The target is a glycosyltransferase family 9 protein from Enterobacterales: RPEHCQDYVEQIYHMASGIIDKLLYLPFDIAKINHTDVNIDMGNQLYWEDFDSIEMHDFFLTNLGINPQSINDNIKNNSWLLNTDVPDFDLGEYILFCPNASTKIRSIPSRFHVEIVEELSREFGVKVLGFNDVDHPNFLNISNISRDTLSFAGIIKHACFLYTCDSSALHLGAGFNIPTRCIFTTVKPELRSLYYTKCESIYIGNNHTEGVHCSEDDYMLEVLNKEFEEFYAYV

The starting nanobody, numbered sequentially along its chain, is: QVQLVESGGGLVQAEGSLRLSCLVSGDSFDDDILGWYRQAPGKQREFVARIIDESNIKYADSVRGRFTISKDNSKKTLYLQMGSLQPEDTAVYYCRLINLRAYWGQGTQVTVSS

Structure prediction before any mutation:
């Protein structure tokens, strides 16, 4: 089962509510499934043979019975999100910094957050907002206004730039066409962001972290920290 | 390499109007986030307006209703039409472009006399 993608998948199904006849969660009555036109089990994608070897959009299209080549690559970017009515909190001009995924191994380690916020501040000349604590005068934690999925989506839609990791923020940013920089640690970018034309994807991983989606092991996190130290050394 | 060059600044009387231009040279323009910032003497640089396209425009509260941002993709030029100018609008005005990087112009001086 997809342990750390559950919230993202549910949020996407909710936002796409005009095109899905019925969204079922386990457990459910098997007899009722036999009376629908099409039934698709999307709950087990992590255990499917090709999940780690095929680009994410092409993987899901194939499992829906759709030839990926029959779909224009320019729409494999979640652009259906543009039809979603999300709030505007009128926060001015800002960079959105989303360094945390659902697991530490996919997240940007907290010891690098101040340095990243400083670099963003120098380059863009605007404030940096996020949902974590960063000790930087140009950073503000706005967790108090992100109360649900639509609020989070609205905050992403109205950012002028998104700095994130392999998380739901990446895919929402792509759908709203937000310029994005995304750090990948366990998955090569071409498996997630291949079709995202406004995304700069940076792989900070190695043979030890690749394919490790769910780890809080201190050794693996130390390996990750070393890769980040080498990447951000700039010396 | 992207370069931004502002023009159209100058001296104007209160309640007057000016139109700023920002010519963008280099790779892209059409899908980028374009904006105007300003910095008054002794103050921090502040947001004025930004545009992605006609359906995605934002203004600072202090200029809403008085300033209009626009662009011409064929000329790769960003505009700021400033109306009902007041002495507090006196500042250096900067053009900014964001794609995967941020680019800033050199600034153009606007001075509003009372």
């Amino acid at each position: 089962r997809p342990e750390h993608c559950q919230d993202y998948v549910e949020q996407i199904y909710h936002m796409a509510s005009g095109i899905i006849d019925k969204l079922l969660y386990l457990p459910f009555d098997i007899a009722k499934i036999n009376h629908t036109d099409v039934n698709i089990d999307m709950g087990n994608q992590l255990y499917w043979e090709d999940f780690d070897s095929i680009e994410m959009h092409d993987f899901f299209l194939t499992n829906l019975g759709i030839n990926p080549q029959s779909i224009n690559d320019n729409i494999k970017n979640n652009s259906w999100l543009l039809n979603t009515d999300v709030p505007d909190f009128d926060l001015g001009e800002y960079i959105l910094f989303c360094p945390n995924a659902s697991t530490k191994i996919r997240s940007i380690p907290s010891r690098f957050h101040v340095e990243i916020v400083e670099e963003l501040s120098r380059e863009f000349g605007v404030k940096v907002l996020g949902f974590n604590d960063v000790d930087h005068p140009n950073f503000l934690n706005i967790s108090n206004i992100s109360r649900d999925t639509l609020s989070f989506a609205g905050i992403i839609k109205h950012a002028c730039f998104l700095y994130t990791c392999d998380s739901s923020a990446l895919h929402l940013g792509a759908g709203f066409n937000i310029p994005t920089r995304c750090i990948f640690t366990t998955v090569k970018p071409e498996l997630r962001s291949l079709y995202y034309t406004k995304c700069e994807s940076i792989y900070i991983g190695n043979n030890h972290t690749e394919g490790v989606h769910c780890s809080e092991d201190d050794y693996m996190l130390e390996v990750l920290n070393k890769e980040f130290e080498e990447f951000y050394a700039y010396v | 390499q992207v370069q931004l060059v502002e023009s159209g600044g100058g001296l104007v009387q209160a309640e007057g109007s000016l139109r700023l231009s920002c010519l963008v040279s280099g790779d892209s323009f059409d899908d980028d986030i374009l904006g105007w910032y300003r910095q008054a003497p002794g103050k921090q640089r502040e947001f004025v307006a930004r545009i992605i396209d006609e359906s995605n425009i934002k203004y600072a509260d202090s200029v809403r209703g008085r300033f209009t941002i626009s662009k011409d993709n064929s000329k790769k030029t960003l505009y700021l039409q400033m109306g009902s100018l007041q002495p507090e609008d006196t500042a250096v005005y900067y053009c900014r472009l964001i794609n995967l990087r941020a680019y800033w112009g050199q600034g153009t001086q606007v001075t509003v006399s009372s």

All structures and outcomes here are computed rather than measured, with each verdict on binding drawn from the interface of a predicted complex.

What does I52L/R96S, in CDR2 and CDR3, do to the starting nanobody?

Result: The mutant is a better predicted binder and becomes the parent, the design that further replacements build on. Unlike I52, L52 reaches the target, brushing F176, N177 and K198, while S96 gives up a salt bridge to target E93. Binder R50 and N56 gain hydrogen bonds to the backbone of target H158 and K157, and binder R64 pairs with target D90. These gains may outweigh the lost bridge and the hydrogen bonds to target E123 lost by binder A102 and W104.

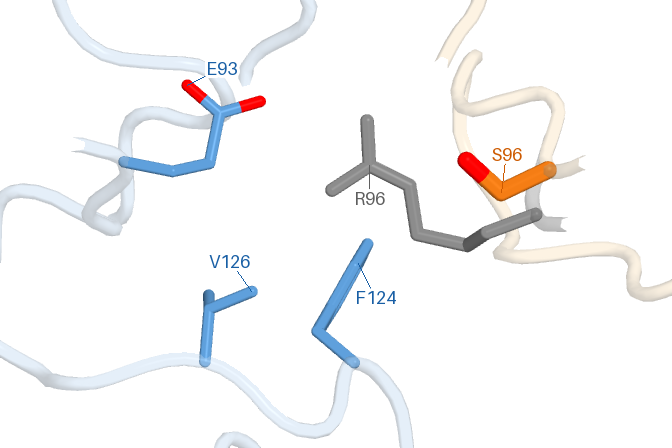
R96S beside target E93, F124 and V126, with the old side chain gray, the new one orange and target residues blue. In every panel, a dashed line is a polar contact in that particular model; the description keeps to bonds found in a majority of the models.

How does I33T/N99F, in CDR1 and CDR3, compare with the parent?

Result: Computed binding is about unchanged, and the parent stays. I33 rests against target loop residues C160 and P179, whereas the smaller, polar T33 only grazes P179 and K198. F99 lies against target T197 and K198, where N99 made little contact, so one replacement may offset the other.

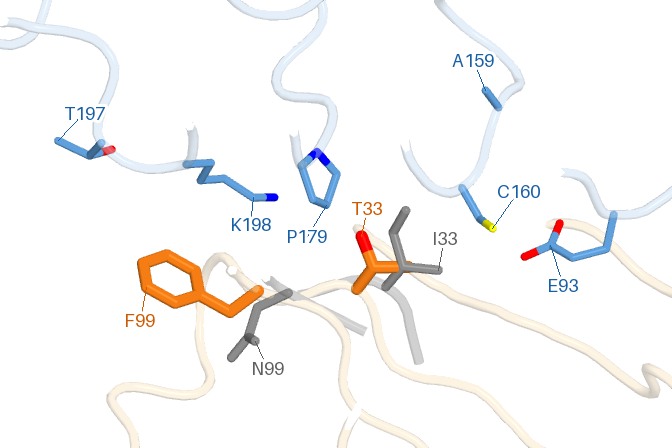
I33T/N99F near target C160, P179, T197 and K198.

What happens with D31M/R50L, in CDR1 and CDR2?

Result: The calculation strongly disfavors it, and finds no reliable binding arrangement. In the parent, D31 hydrogen-bonds to target K198 through its backbone, which methionine could also do. R50 forms a salt bridge with target E93 and a hydrogen bond to the H158 backbone. A leucine side chain can make neither, so R50L is the likelier cause.

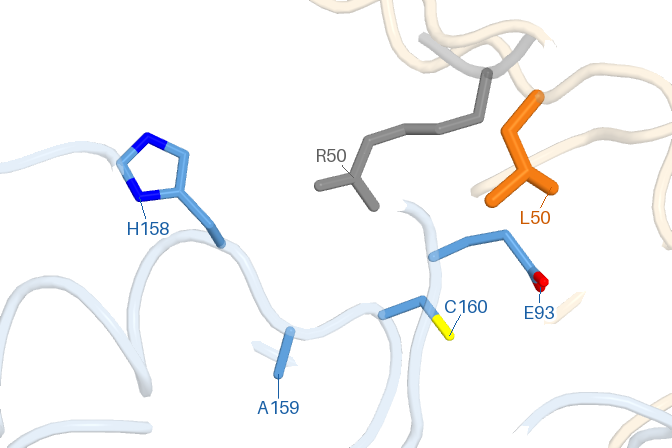
R50L near target E93, H158, A159 and C160.

How does the complex respond to N56W/I98L, in CDR2 and CDR3?

Result: Computed binding drops sharply, and the nanobody's placement becomes uncertain. Bulky tryptophan replaces the asparagine that bonds to the backbone of target K157. Leucine also changes the branching of a side chain that sits against target F124 and C160. Either could spoil the fit.

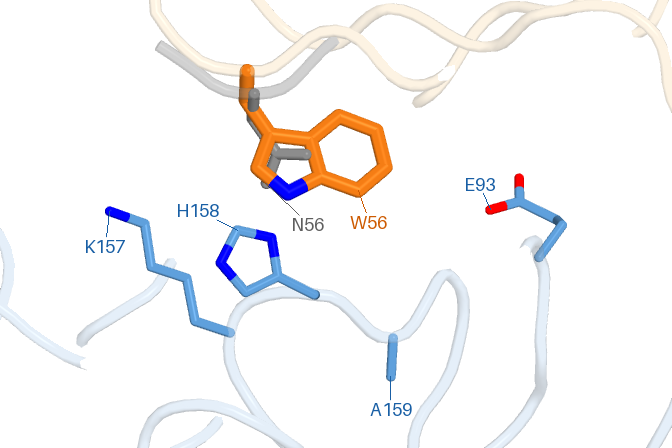
N56W, overlaid on the parent's pose, near target K157 and H158.

What comes of combining the same two kinds of side chain change as I33T/I98L?

Result: This mutant is a poorer predicted binder. T33 has no lasting target contact, and L98 keeps target F124 but trades C160 for P179, so neither now covers C160. Binder R50 and N56 lose their hydrogen bonds, and K58 its salt bridge to target D88. The two isoleucines may help seat the neighboring CDR2.

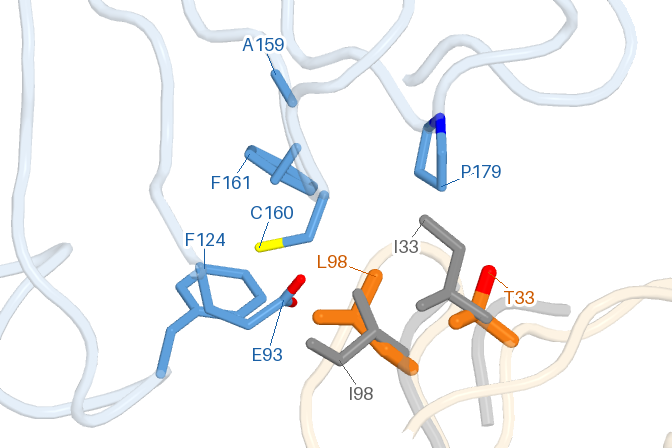
I33T/I98L near target F124, C160 and P179.

What is the effect of N56Q/K58R, both in CDR2?

Result: It is expected to reduce affinity. R58 forms salt bridges with both target D88 and D90, where lysine reached only D88. Q56, one carbon longer than asparagine, loses the hydrogen bond to target K157 and only skims K157 and F176. The extra charge pair apparently does not make up for that.

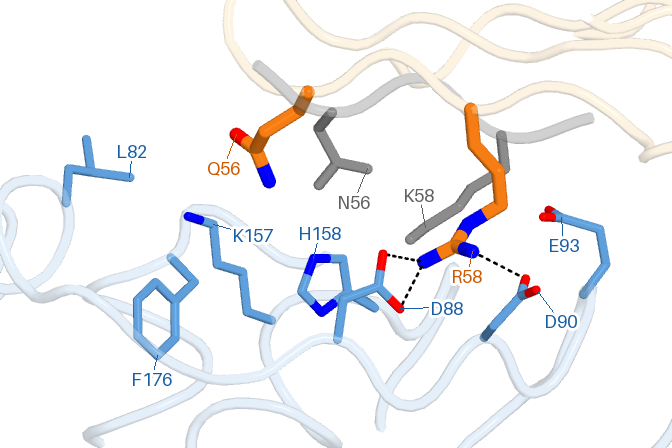
N56Q/K58R near target D88, D90, K157 and F176.

How does N56S/R101Y, in CDR2 and CDR3, fare?

Result: It is predicted to destabilize the complex greatly. S56 makes no lasting contact, perhaps being too short to reach target K157. Y101 removes a repulsion with target R181 but also the salt bridge to E200, and its ring makes only glancing contacts. The arginine may be worth having despite its positive neighbor.

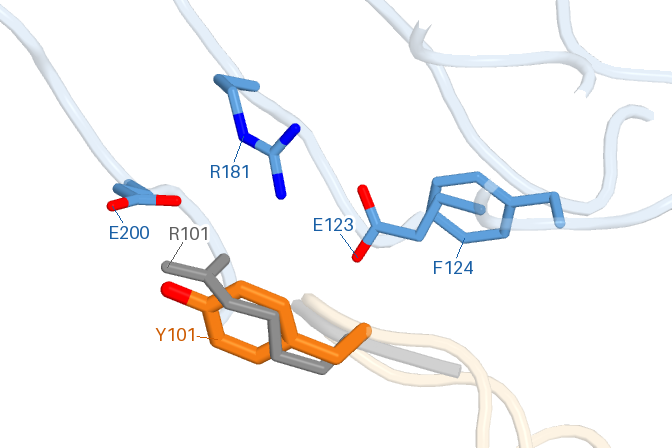
R101Y near target E123, F124, R181 and E200.

What follows from I33L/L52V, in CDR1 and CDR2?

Result: Computed binding goes down. L33 keeps target C160 but loses P179, and the shorter V52 no longer reaches the target. The hydrogen bonds from binder R50 and N56 disappear too. Both replacements stay hydrophobic, which suggests that shape and length matter here.

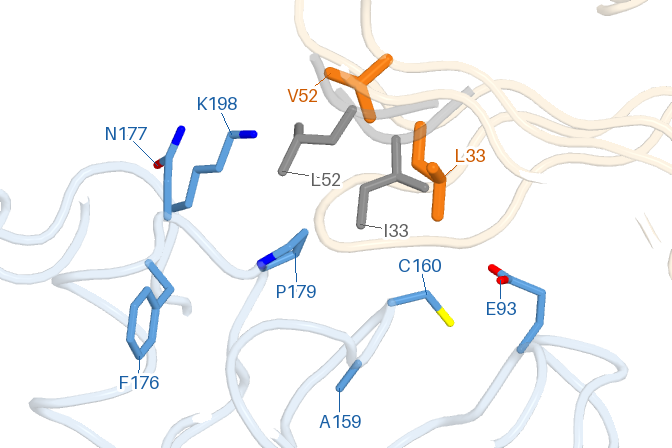
I33L/L52V near target C160, N177 and P179.

What does the calculation make of I98R/A102I, both in CDR3?

Result: The mutant is a much poorer predicted binder, with no dependable docking position. In the parent, both residues touch the ring of target F124. Arginine brings a long, charged side chain to the nonpolar F124 and C160 patch, a plausible mismatch, though isoleucine's added bulk at 102 could contribute.

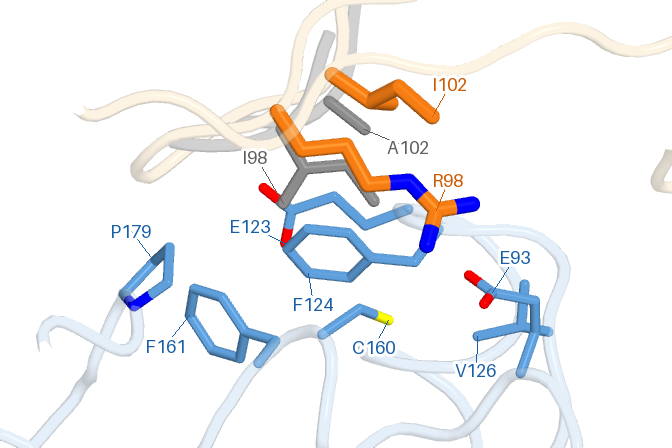
I98R/A102I near target F124, C160 and P179.

Where does L52A/N56R, within CDR2, leave the design?

Result: The calculation disfavors it. A52 loses leucine's light contacts with the target. R56 does hydrogen-bond to the target backbone, but at F176 instead of K157. That bond may be an inadequate substitute, or the shortening at 52 may be the cost.

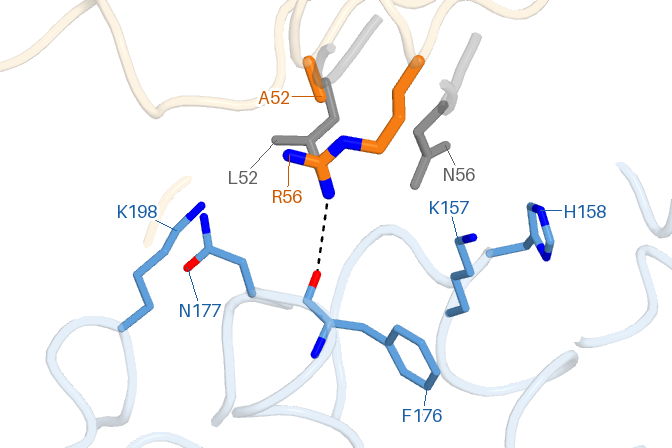
L52A/N56R near target K157, F176 and N177.

What about N56E/N99L, in CDR2 and CDR3?

Result: A large loss of affinity is expected, and the predicted arrangement is unreliable. Glutamate lacks the amide group that lets N56 donate a hydrogen bond to the target K157 backbone. N99 only brushes target F161 and P179 and has been changed before without net loss, so suspicion falls mainly on N56E.

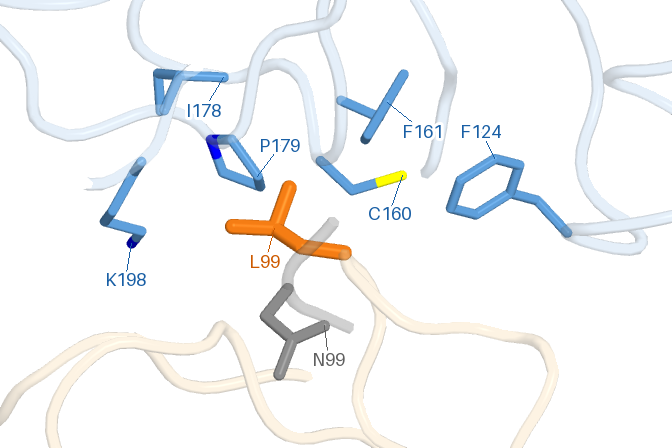
N99L, overlaid on the parent's pose, near target F161 and P179.

What changes with D31E/R50K, in CDR1 and CDR2?

Result: Computed binding falls steeply, leaving no trustworthy model of the complex. Both replacements preserve charge. Lysine, however, lacks arginine's broad, branched tip and may be unable to engage target E93 and the H158 backbone together. An effect of the longer E31 cannot be excluded.

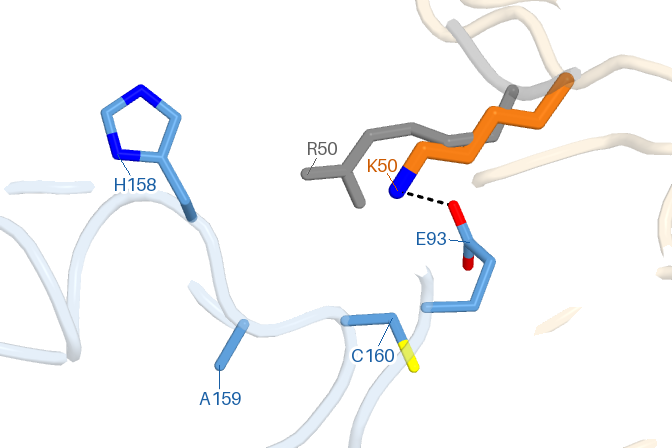
R50K near target E93 and H158.

How does D31S/A102V, in CDR1 and CDR3, measure up?

Result: It is expected to enhance affinity, and becomes the new parent. S31 retains the backbone hydrogen bond to target K198. V102 lies against helix residues E123 and F124 of the target, where alanine touched only F124, and binder I98 adds a contact with target P179. Fuller nonpolar packing is a plausible reason, although the two replacements are not tested separately.

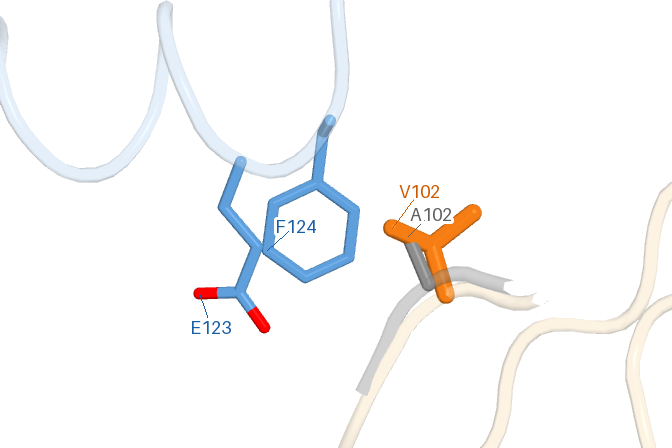
A102V beside target E123 and F124.

What does I33E/R50I, in CDR1 and CDR2, do to this parent?

Result: The mutant is heavily disfavored by the calculation, with no clear binding position. Glutamate introduces charge where I33 meets nonpolar target C160 and P179, while isoleucine removes the charge that pairs with target E93. Each chemistry appears ill suited to its site.

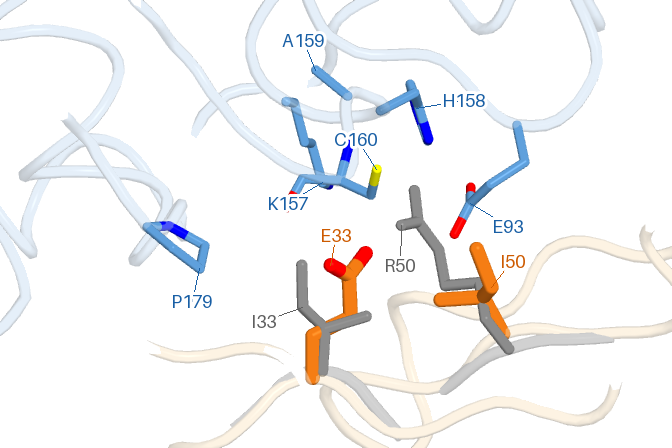
I33E/R50I, overlaid on the parent's pose, near target E93, C160 and P179.

How is the complex affected by R50D/L52G, both in CDR2?

Result: Severe destabilization is predicted, and the nanobody cannot be placed reliably. Aspartate would face target E93 with a like charge, probably turning attraction into repulsion. Glycine removes the side chain that now rests on target N177, and may loosen the loop.

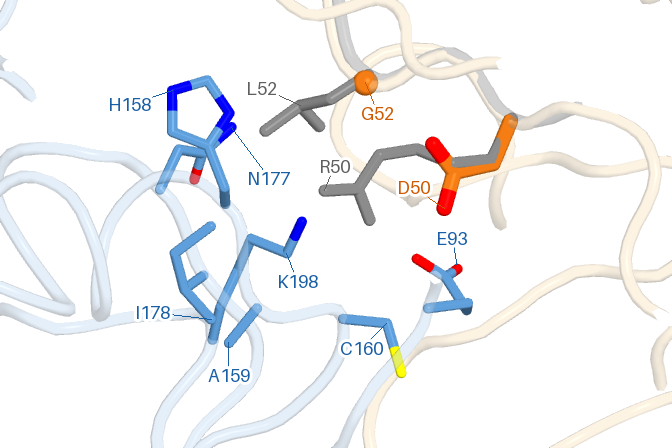
R50D/L52G, overlaid on the parent's pose, near target E93, H158 and N177.

What is the outcome of F29D/S96R, in CDR1 and CDR3?

Result: Computed binding goes up, and this mutant becomes the parent. R96 restores the original salt bridge to target E93, though binder Y37 loses contact with target V126 and R50 no longer packs against E93. Neither F29 nor D29 holds a target contact, so the contacts point to the arginine without ruling out an indirect effect of F29D. The earlier gain from I52L/R96S may therefore have come despite the serine.

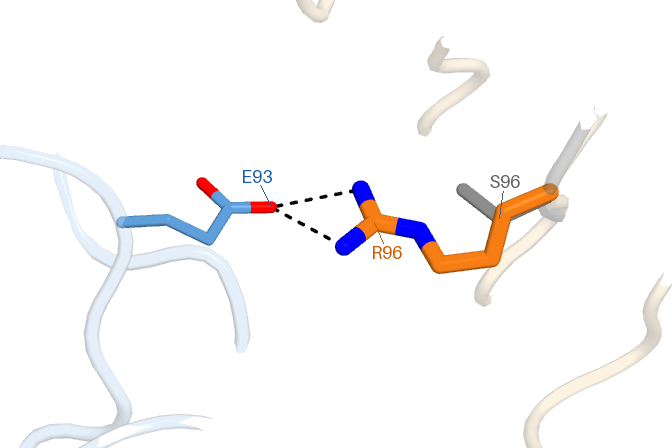
S96R beside target E93.

What happens with R50Q/N56D, both in CDR2?

Result: The mutant is a far poorer predicted binder, and the parent stays. Q50 still touches target E93 but loses the salt bridge and the hydrogen bond to H158. D56 loses its bond to target K157 and brings negative charge near target D88. A new hydrogen bond from binder Y37 to target E93 apparently compensates little.

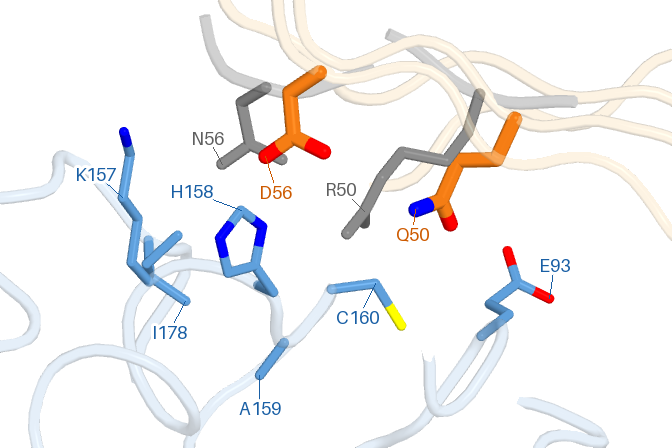
R50Q/N56D near target E93, K157 and H158.

The best design overall carries F29D/D31S/I52L/A102V, with R96 restored. It is a much better predicted binder than the start, and its interface is modelled with confidence: QVQLVESGGGLVQAEGSLRLSCLVSGDSDDSDILGWYRQAPGKQREFVARILDESNIKYADSVRGRFTISKDNSKKTLYLQMGSLQPEDTAVYYCRLINLRVYWGQGTQVTVSS

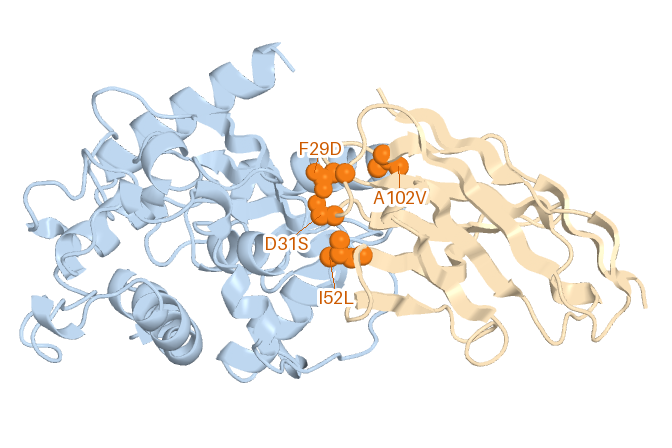
The final complex, with the target pale blue, the binder pale orange and side chains that differ from the start as orange spheres.

For this target, the predictions favor positive charges facing its acidic residues: binder R50 and R96 at E93, K58 at D88, R64 at D90 and R101 at E200. They also favor arginine at 50 and asparagine at 56 for hydrogen bonds to the target backbone at H158 and K157. Every mutant altering either position has lower computed binding, although each also carries a second replacement.

On the nonpolar surface formed by target F124, C160 and P179, the predictions favor isoleucine at binder 33 and 98 and valine at 102. Binder L52 adds contact with target N177, L100 lies against C199 and E200, and D32 pairs with K198. The calculations argue against charge at 33 or 98, shorter side chains at 52 and acidic ones at 50 or 56. Even swaps as mild as arginine to lysine or isoleucine to leucine appear in disfavored mutants, suggesting that shape matters here as well as chemistry.